Substitutions in a minibinder against a Paenibacillus HicB-like antitoxin

The target was a Paenibacillus protein containing a HicB-like antitoxin domain. Its site combined several strands with a neighbouring helix and mixed hydrophobic and acidic side chains.

Target sequence: MLAAPLNTTNFLKGMMIMTALKLQILFEEDKAEGNVSAYIPVFRLGVLGDTLEEARANAIDLVQAELEIAKQQGRAIPKDTAIIETICFDDVVAQK

The 82-residue starting binder: GVKVYPWRLGGERFVTVRVTVTLPDGSVRMANAQFAADITDREAVIREFRAALFPDMPITPELERLLEELAEEILAEIRRKQ

Predicted complex (target, then binder):
Amino acid sequence: MLAAPLNTTNFLKGMMIMTALKLQILFEEDKAEGNVSAYIPVFRLGVLGDTLEEARANAIDLVQAELEIAKQQGRAIPKDTAIIETICFDDVVAQK
Amino acid sequence: GVKVYPWRLGGERFVTVRVTVTLPDGSVRMANAQFAADITDREAVIREFRAALFPDMPITPELERLLEELAEEILAEIRRKQ
Repeated sequence: MLAAPLNTTNFLKGMMIMTALKLQILFEEDKAEGNVSAYIPVFRLGVLGDTLEEARANAIDLVQAELEIAKQQGRAIPKDTAIIETICFDDVVAQK
Repeated sequence: GVKVYPWRLGGERFVTVRVTVTLPDGSVRMANAQFAADITDREAVIREFRAALFPDMPITPELERLLEELAEEILAEIRRKQ
């Protein structure tokens, strides 16, 4: 260590503060309008893009803005508790 | 400044509103909030952005006036984007 010995433990703890963030983004294609919306359940915010790729990029930008806001305000990021499941309903009768 | 981004989920229309304010000490605060696209309730907008931008500040007449003006600007911009 090039730093003073007393700083080694604090340096390592500082590095361990960084944690990978995982959160869910729901994309919904609107074929009639020719665009894609992205919804981020943990923040209850959404954005629009002309394509899935653009909507994803815009959603990532929105998340980055929310992370910066939380940091500046000294607030923790809410835990993403959303669960998305596919449930099969075998007896569904098609309606006209 | 105020920026408004319309978007949709299912059959419902929403707006994401981004507000950036510069305080007298030069610091910048930013917040995003979501509303139904047809929102008209000024008090709901004020309540949302007071909590988001100024959670650490006491309620003063000056802050209330600023929030009222901000909410008017936000609602006008939402209507403009419709």

All structures and effects described here came from modelling, with no experimental check. Target residues are marked as such, and all others are the binder's.

The first variant, p.Asn32Gln, lengthened a strand 3 residue that lay against target Leu45 and Leu62 and hydrogen-bonded to target Glu66. Predicted affinity was much higher, making this the current lead. Gln32 kept the Glu66 bond and reached the backbone of target Leu62, probably thanks to its extra methylene. Arg18 also gained a bond to the backbone of target Asp61.

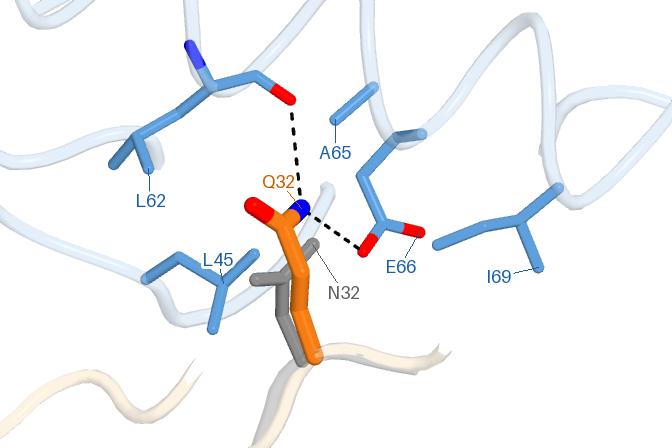
Substitution p.Asn32Gln, with the old side chain gray, the new one orange, and target residues including Leu45, Leu62 and Glu66 blue. Each close-up shows one of several predicted models, with close polar atoms joined by dashes; a bond that most other predictions lack is treated as absent in the text.

Next, p.Ala31Val enlarged a residue that grazed target Ile69, while p.Gln32Glu replaced the amide bonded to target Leu62 and Glu66. The pair was predicted to be very damaging. Val31 made only marginal contact, and Glu32 lost both bonds and sat near target Glu66, suggesting charge repulsion.

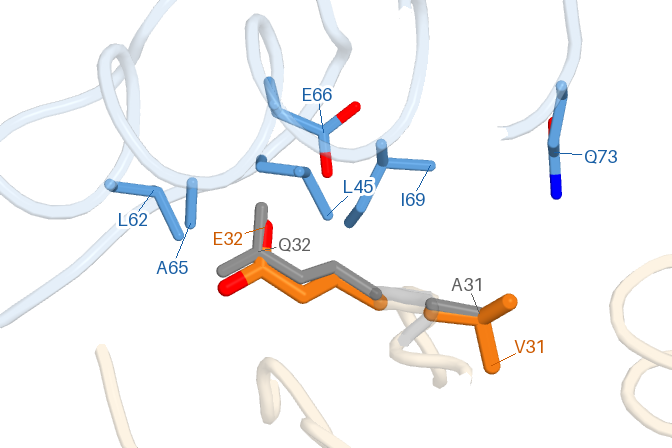
Substitutions p.Ala31Val and p.Gln32Glu beside target Glu66 and Ile69.

In strand 2, p.Thr16Asn changed a residue that bonded to the backbone of target Gly46 and touched target Leu62. A much weaker binder was expected. Asn16 only brushed that surface, so threonine's hydroxyl and methyl apparently fitted where an amide could not.

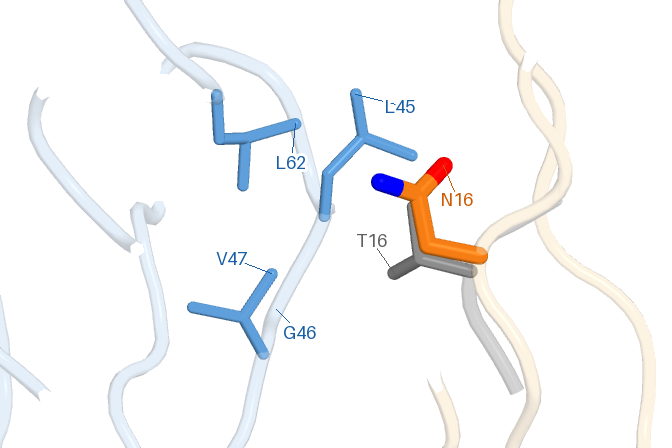
Substitution p.Thr16Asn near target Gly46 and Leu62.

Tyr5 rested on target Val47, and Arg18 paired with target Asp61. Combining p.Tyr5Met and p.Arg18Lys lowered predicted affinity. Both new side chains made only glancing contact. Lysine kept the charge but lost the salt bridge and backbone bond, perhaps for lack of arginine's reach.

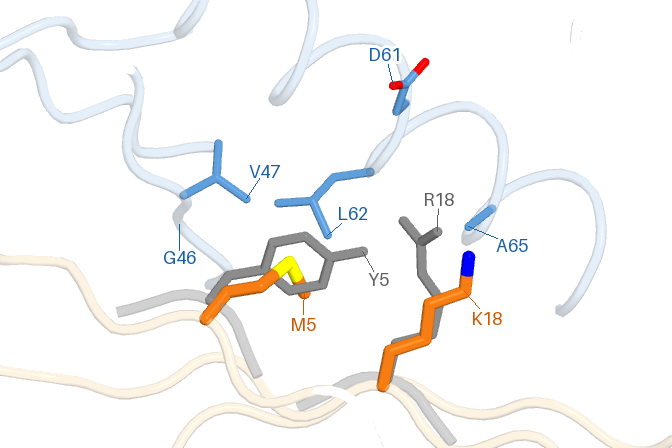
Substitutions p.Tyr5Met and p.Arg18Lys with target Val47 and Asp61.

Another variant joined p.Tyr5Gln, again over target Val47, with p.Pro6Ile, where proline skimmed target Val47 and Leu48. By the model, it was far less likely to bind. No reliable binding arrangement emerged, so contacts could not explain the loss.

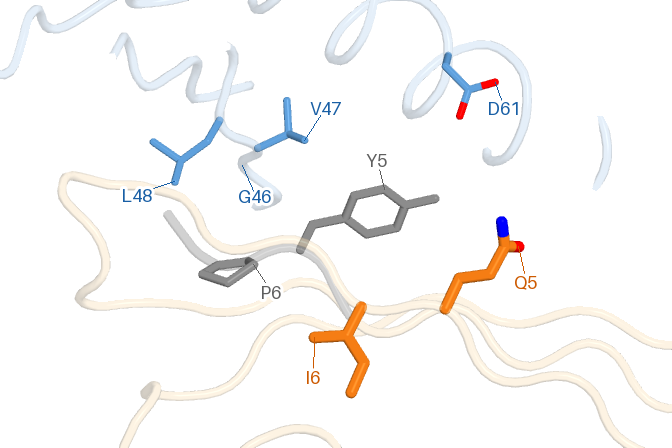
Substitutions p.Tyr5Gln and p.Pro6Ile, overlaid on the earlier pose by target Val47 and Leu48.

In strand 3, p.Val28Thr changed a light contact with target Gln72, and p.Gln34Val replaced a residue loosely adjoining target Tyr39, Arg44, Leu45 and Gly46. Together they were predicted to be advantageous, and both entered the current lead. Thr28 bonded through its backbone to target Gln72, Val34 settled on target Leu45, and strand 1 gained contacts with target Gly46 and Leu48. Either the added bonding or the hydrophobic packing could have helped.

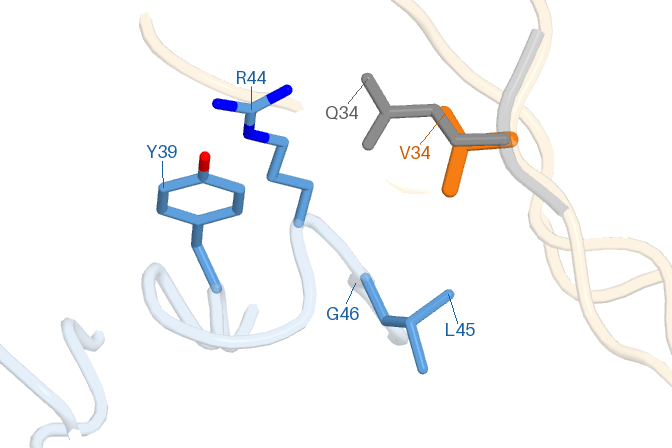
Substitution p.Gln34Val beside target Tyr39, Arg44 and Leu45.

Then came p.Tyr5Met with p.Trp7Phe. Tyr5 touched target Val47 and Leu62, while Trp7 covered target Tyr39 and Leu45 through Val47, bonding to the Gly46 backbone. Predicted affinity was higher, and this became the current lead. Met5 kept tyrosine's partners, Phe7 gave up the bond and the Leu45 contact, and Pro6 gained a backbone-to-backbone bond with target Leu48. Smaller side chains may have let the strands pair more closely. The result also cast suspicion on Lys18 in the earlier Met5 variant.

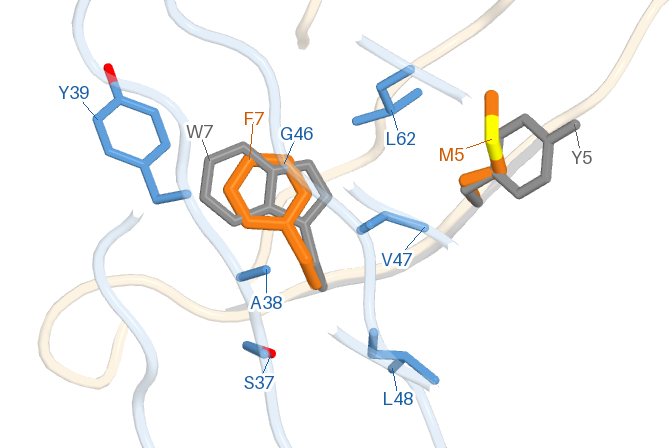
Substitutions p.Tyr5Met and p.Trp7Phe with target Tyr39, Val47 and Leu48.

Lys3 scarcely reached target Asp61, and p.Lys3Gln was predicted to be tolerated, though it was not kept. Gln3 found no lasting partner, consistent with a peripheral position.

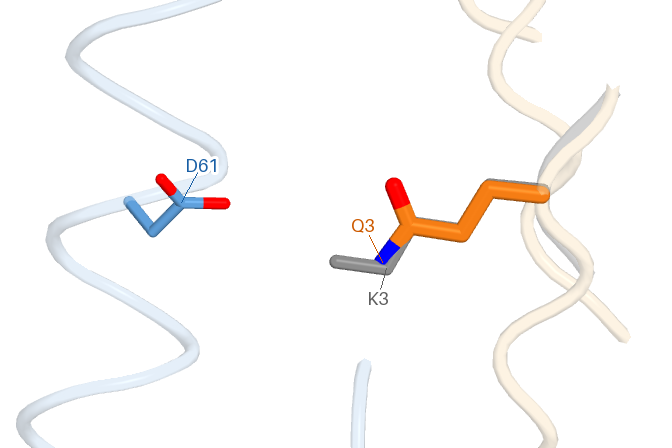
Substitution p.Lys3Gln near target Asp61.

Pairing p.Phe7Leu with p.Arg18Met removed both the ring over target Tyr39, Gly46 and Val47 and the salt bridge to target Asp61. This variant was expected to be a far weaker binder. The model could not place it with confidence, and either loss might have been responsible.

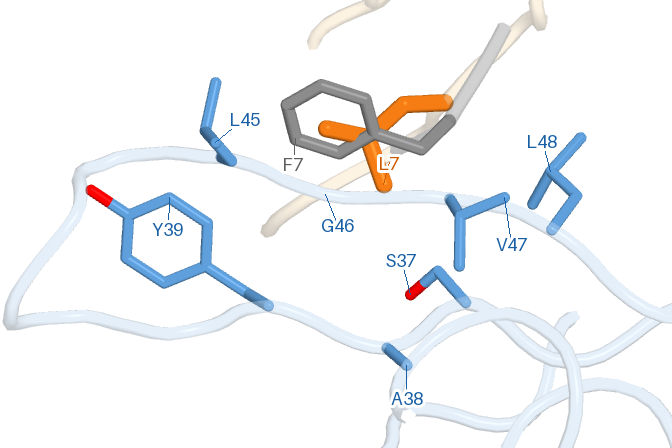
Substitution p.Phe7Leu by target Tyr39, Gly46 and Val47.

The reversion p.Gln32Asn, at the residue bonded to target Leu62 and Glu66, came with p.Val34Arg, at a contact with target Leu45. Predicted affinity was about unchanged, and the current lead stayed. Asn32 kept the Glu66 bond but not the Leu62 one, and the Pro6 bond and Arg18 salt bridge disappeared. Arg34 bonded to target Tyr39 and the backbone of target Arg44, possibly offsetting those losses.

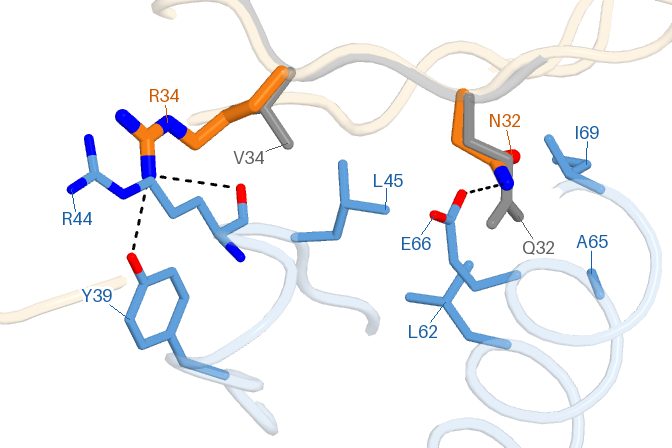
Substitutions p.Gln32Asn and p.Val34Arg with target Tyr39, Arg44 and Glu66.

The loop substitution p.Gly11Gln altered a residue in faint contact with target Glu28. It was predicted to be neutral and was dropped. Gln11 had no stable partner, and new bonds elsewhere, including a salt bridge from Arg8 to target Glu28, brought no evident benefit.

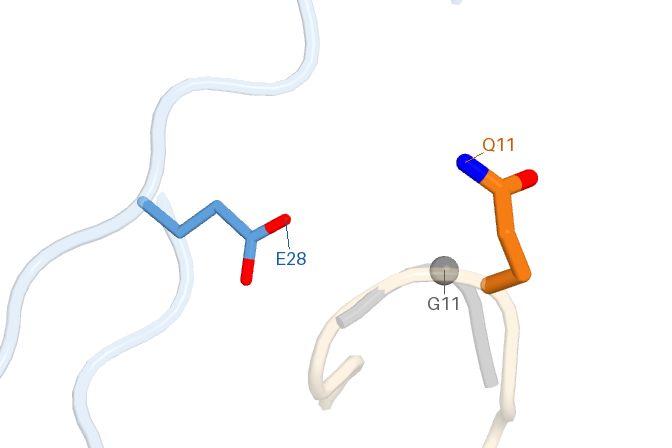
Substitution p.Gly11Gln near target Glu28.

In helix 2, p.Arg65Ala and p.Glu69Asp changed residues with no persistent target contact. By the model, binding was about as likely as before, so the current lead stood. The replacements also stayed clear of the target, which probably explained the result.

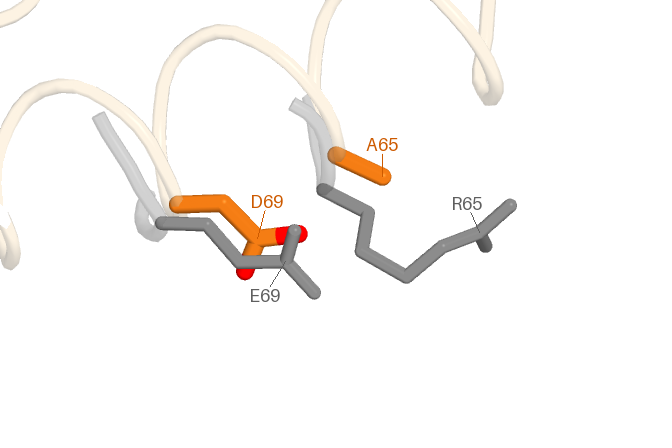
Substitutions p.Arg65Ala and p.Glu69Asp, with no target residue close enough to draw.

With p.Phe7Ser and p.Gly10His, the changes fell on the ring against target Tyr39 and a glycine whose backbone bonded to target Glu28. Predicted affinity was far lower, and the placement was too uncertain to read contacts from. Lost packing and a strained loop were both plausible causes.

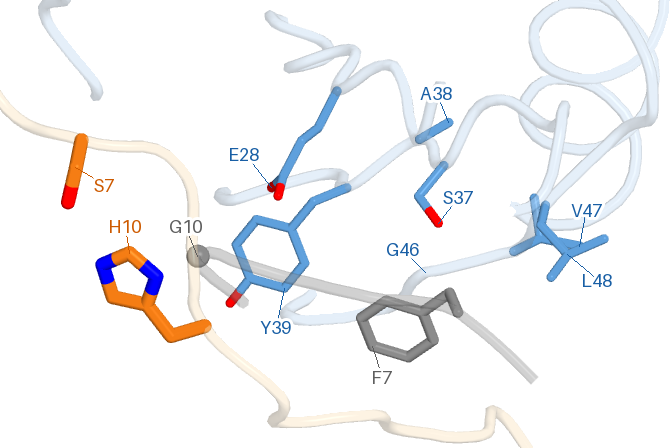
Substitutions p.Phe7Ser and p.Gly10His, overlaid on the earlier pose by target Glu28 and Tyr39.

Arg8 formed a salt bridge with target Asp30, and the backbones of Arg8 and Thr28 bonded to target Ser37 and Gln72, respectively. The combination of p.Arg8Asn and p.Thr28Gln was predicted to be tolerated but was not carried forward. Both backbone bonds survived while the salt bridge vanished, suggesting that it was dispensable.

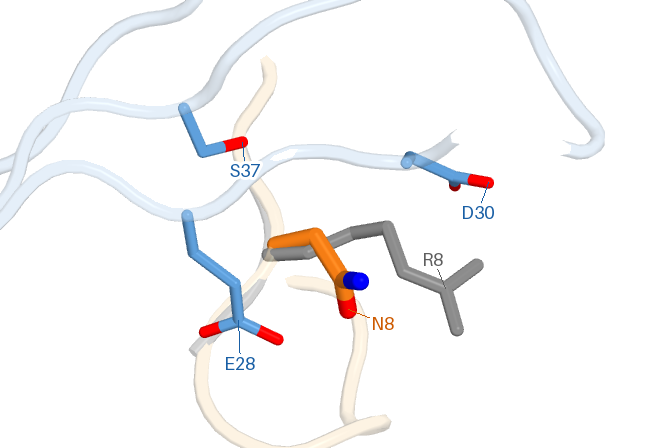
Substitution p.Arg8Asn beside target Asp30 and Ser37.

The substitutions p.Pro6Leu and p.Gly10Tyr also changed residues that bonded through their backbones, to target Leu48 and Glu28, respectively. They were predicted to be severely damaging, and no dependable complex emerged. Proline restricts backbone shape and glycine permits unusual turns, so replacing either might have distorted this segment.

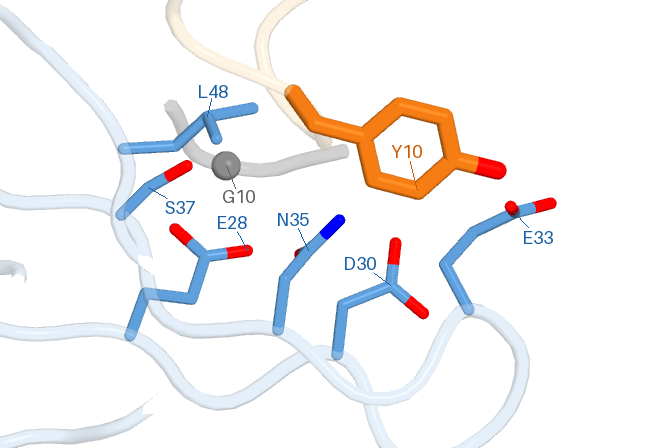
Substitution p.Gly10Tyr, overlaid on the earlier pose by target Glu28 and Asp30.

Gly10, bonded to target Glu28, changed again in p.Gly10Leu, alongside p.Met30Arg at a residue lying on target Glu68 and Ile69. A weaker binder was expected. Yet Leu10 retained the backbone bond, and Arg30 kept the Ile69 contact while forming a salt bridge with target Glu68. The contacts did not explain the decline, though losing glycine may have strained the loop.

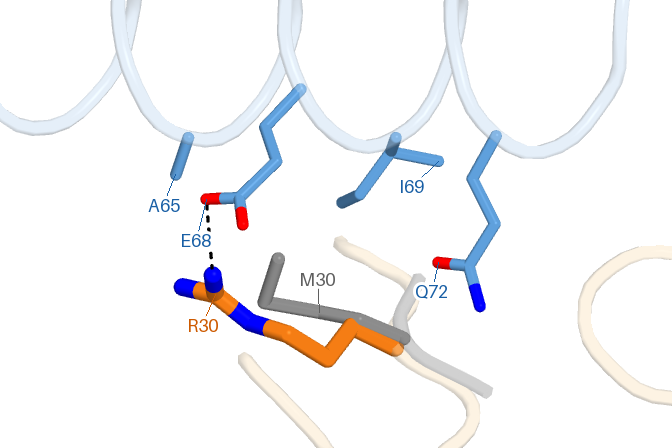
Substitution p.Met30Arg beside target Glu68 and Ile69.

The best design overall carried p.Tyr5Met, p.Trp7Phe, p.Val28Thr, p.Asn32Gln and p.Gln34Val. Its interface was modelled with confidence, and its predicted affinity was far higher than that of the starting binder.

Final sequence: GVKVMPFRLGGERFVTVRVTVTLPDGSTRMAQAVFAADITDREAVIREFRAALFPDMPITPELERLLEELAEEILAEIRRKQ

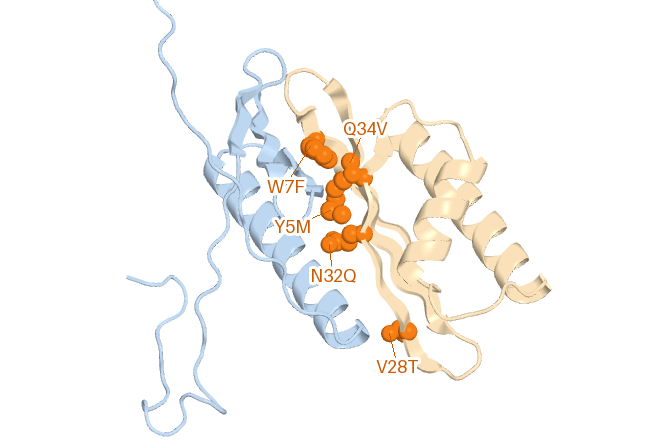
The final complex, with the target pale blue, the binder pale orange and the substituted side chains as orange spheres.

Along the target's strands, the predictions favored hydrophobic side chains at binder positions 5 and 7, with Met5 on target Val47 and an aromatic Phe7 on target Tyr39, plus Thr16 bonded to the backbone of target Gly46. Toward the target's helix, they favored the long neutral amide of Gln32 at target Leu62 and Glu66, and probably Arg18 opposite target Asp61. Thr28 and Val34 were favored as a pair. Of these preferences, only Gln32 and Thr16 were isolated by single substitutions.

Positions 3, 8, 11, 65 and 69 tolerated the changes tried, and extra salt bridges did not reliably raise predicted affinity. The predictions argued against asparagine at 16 and, on the evidence of paired substitutions, against an acid at 32, a nonaromatic residue at 7, or the replacement of Pro6, Gly10 or Arg18.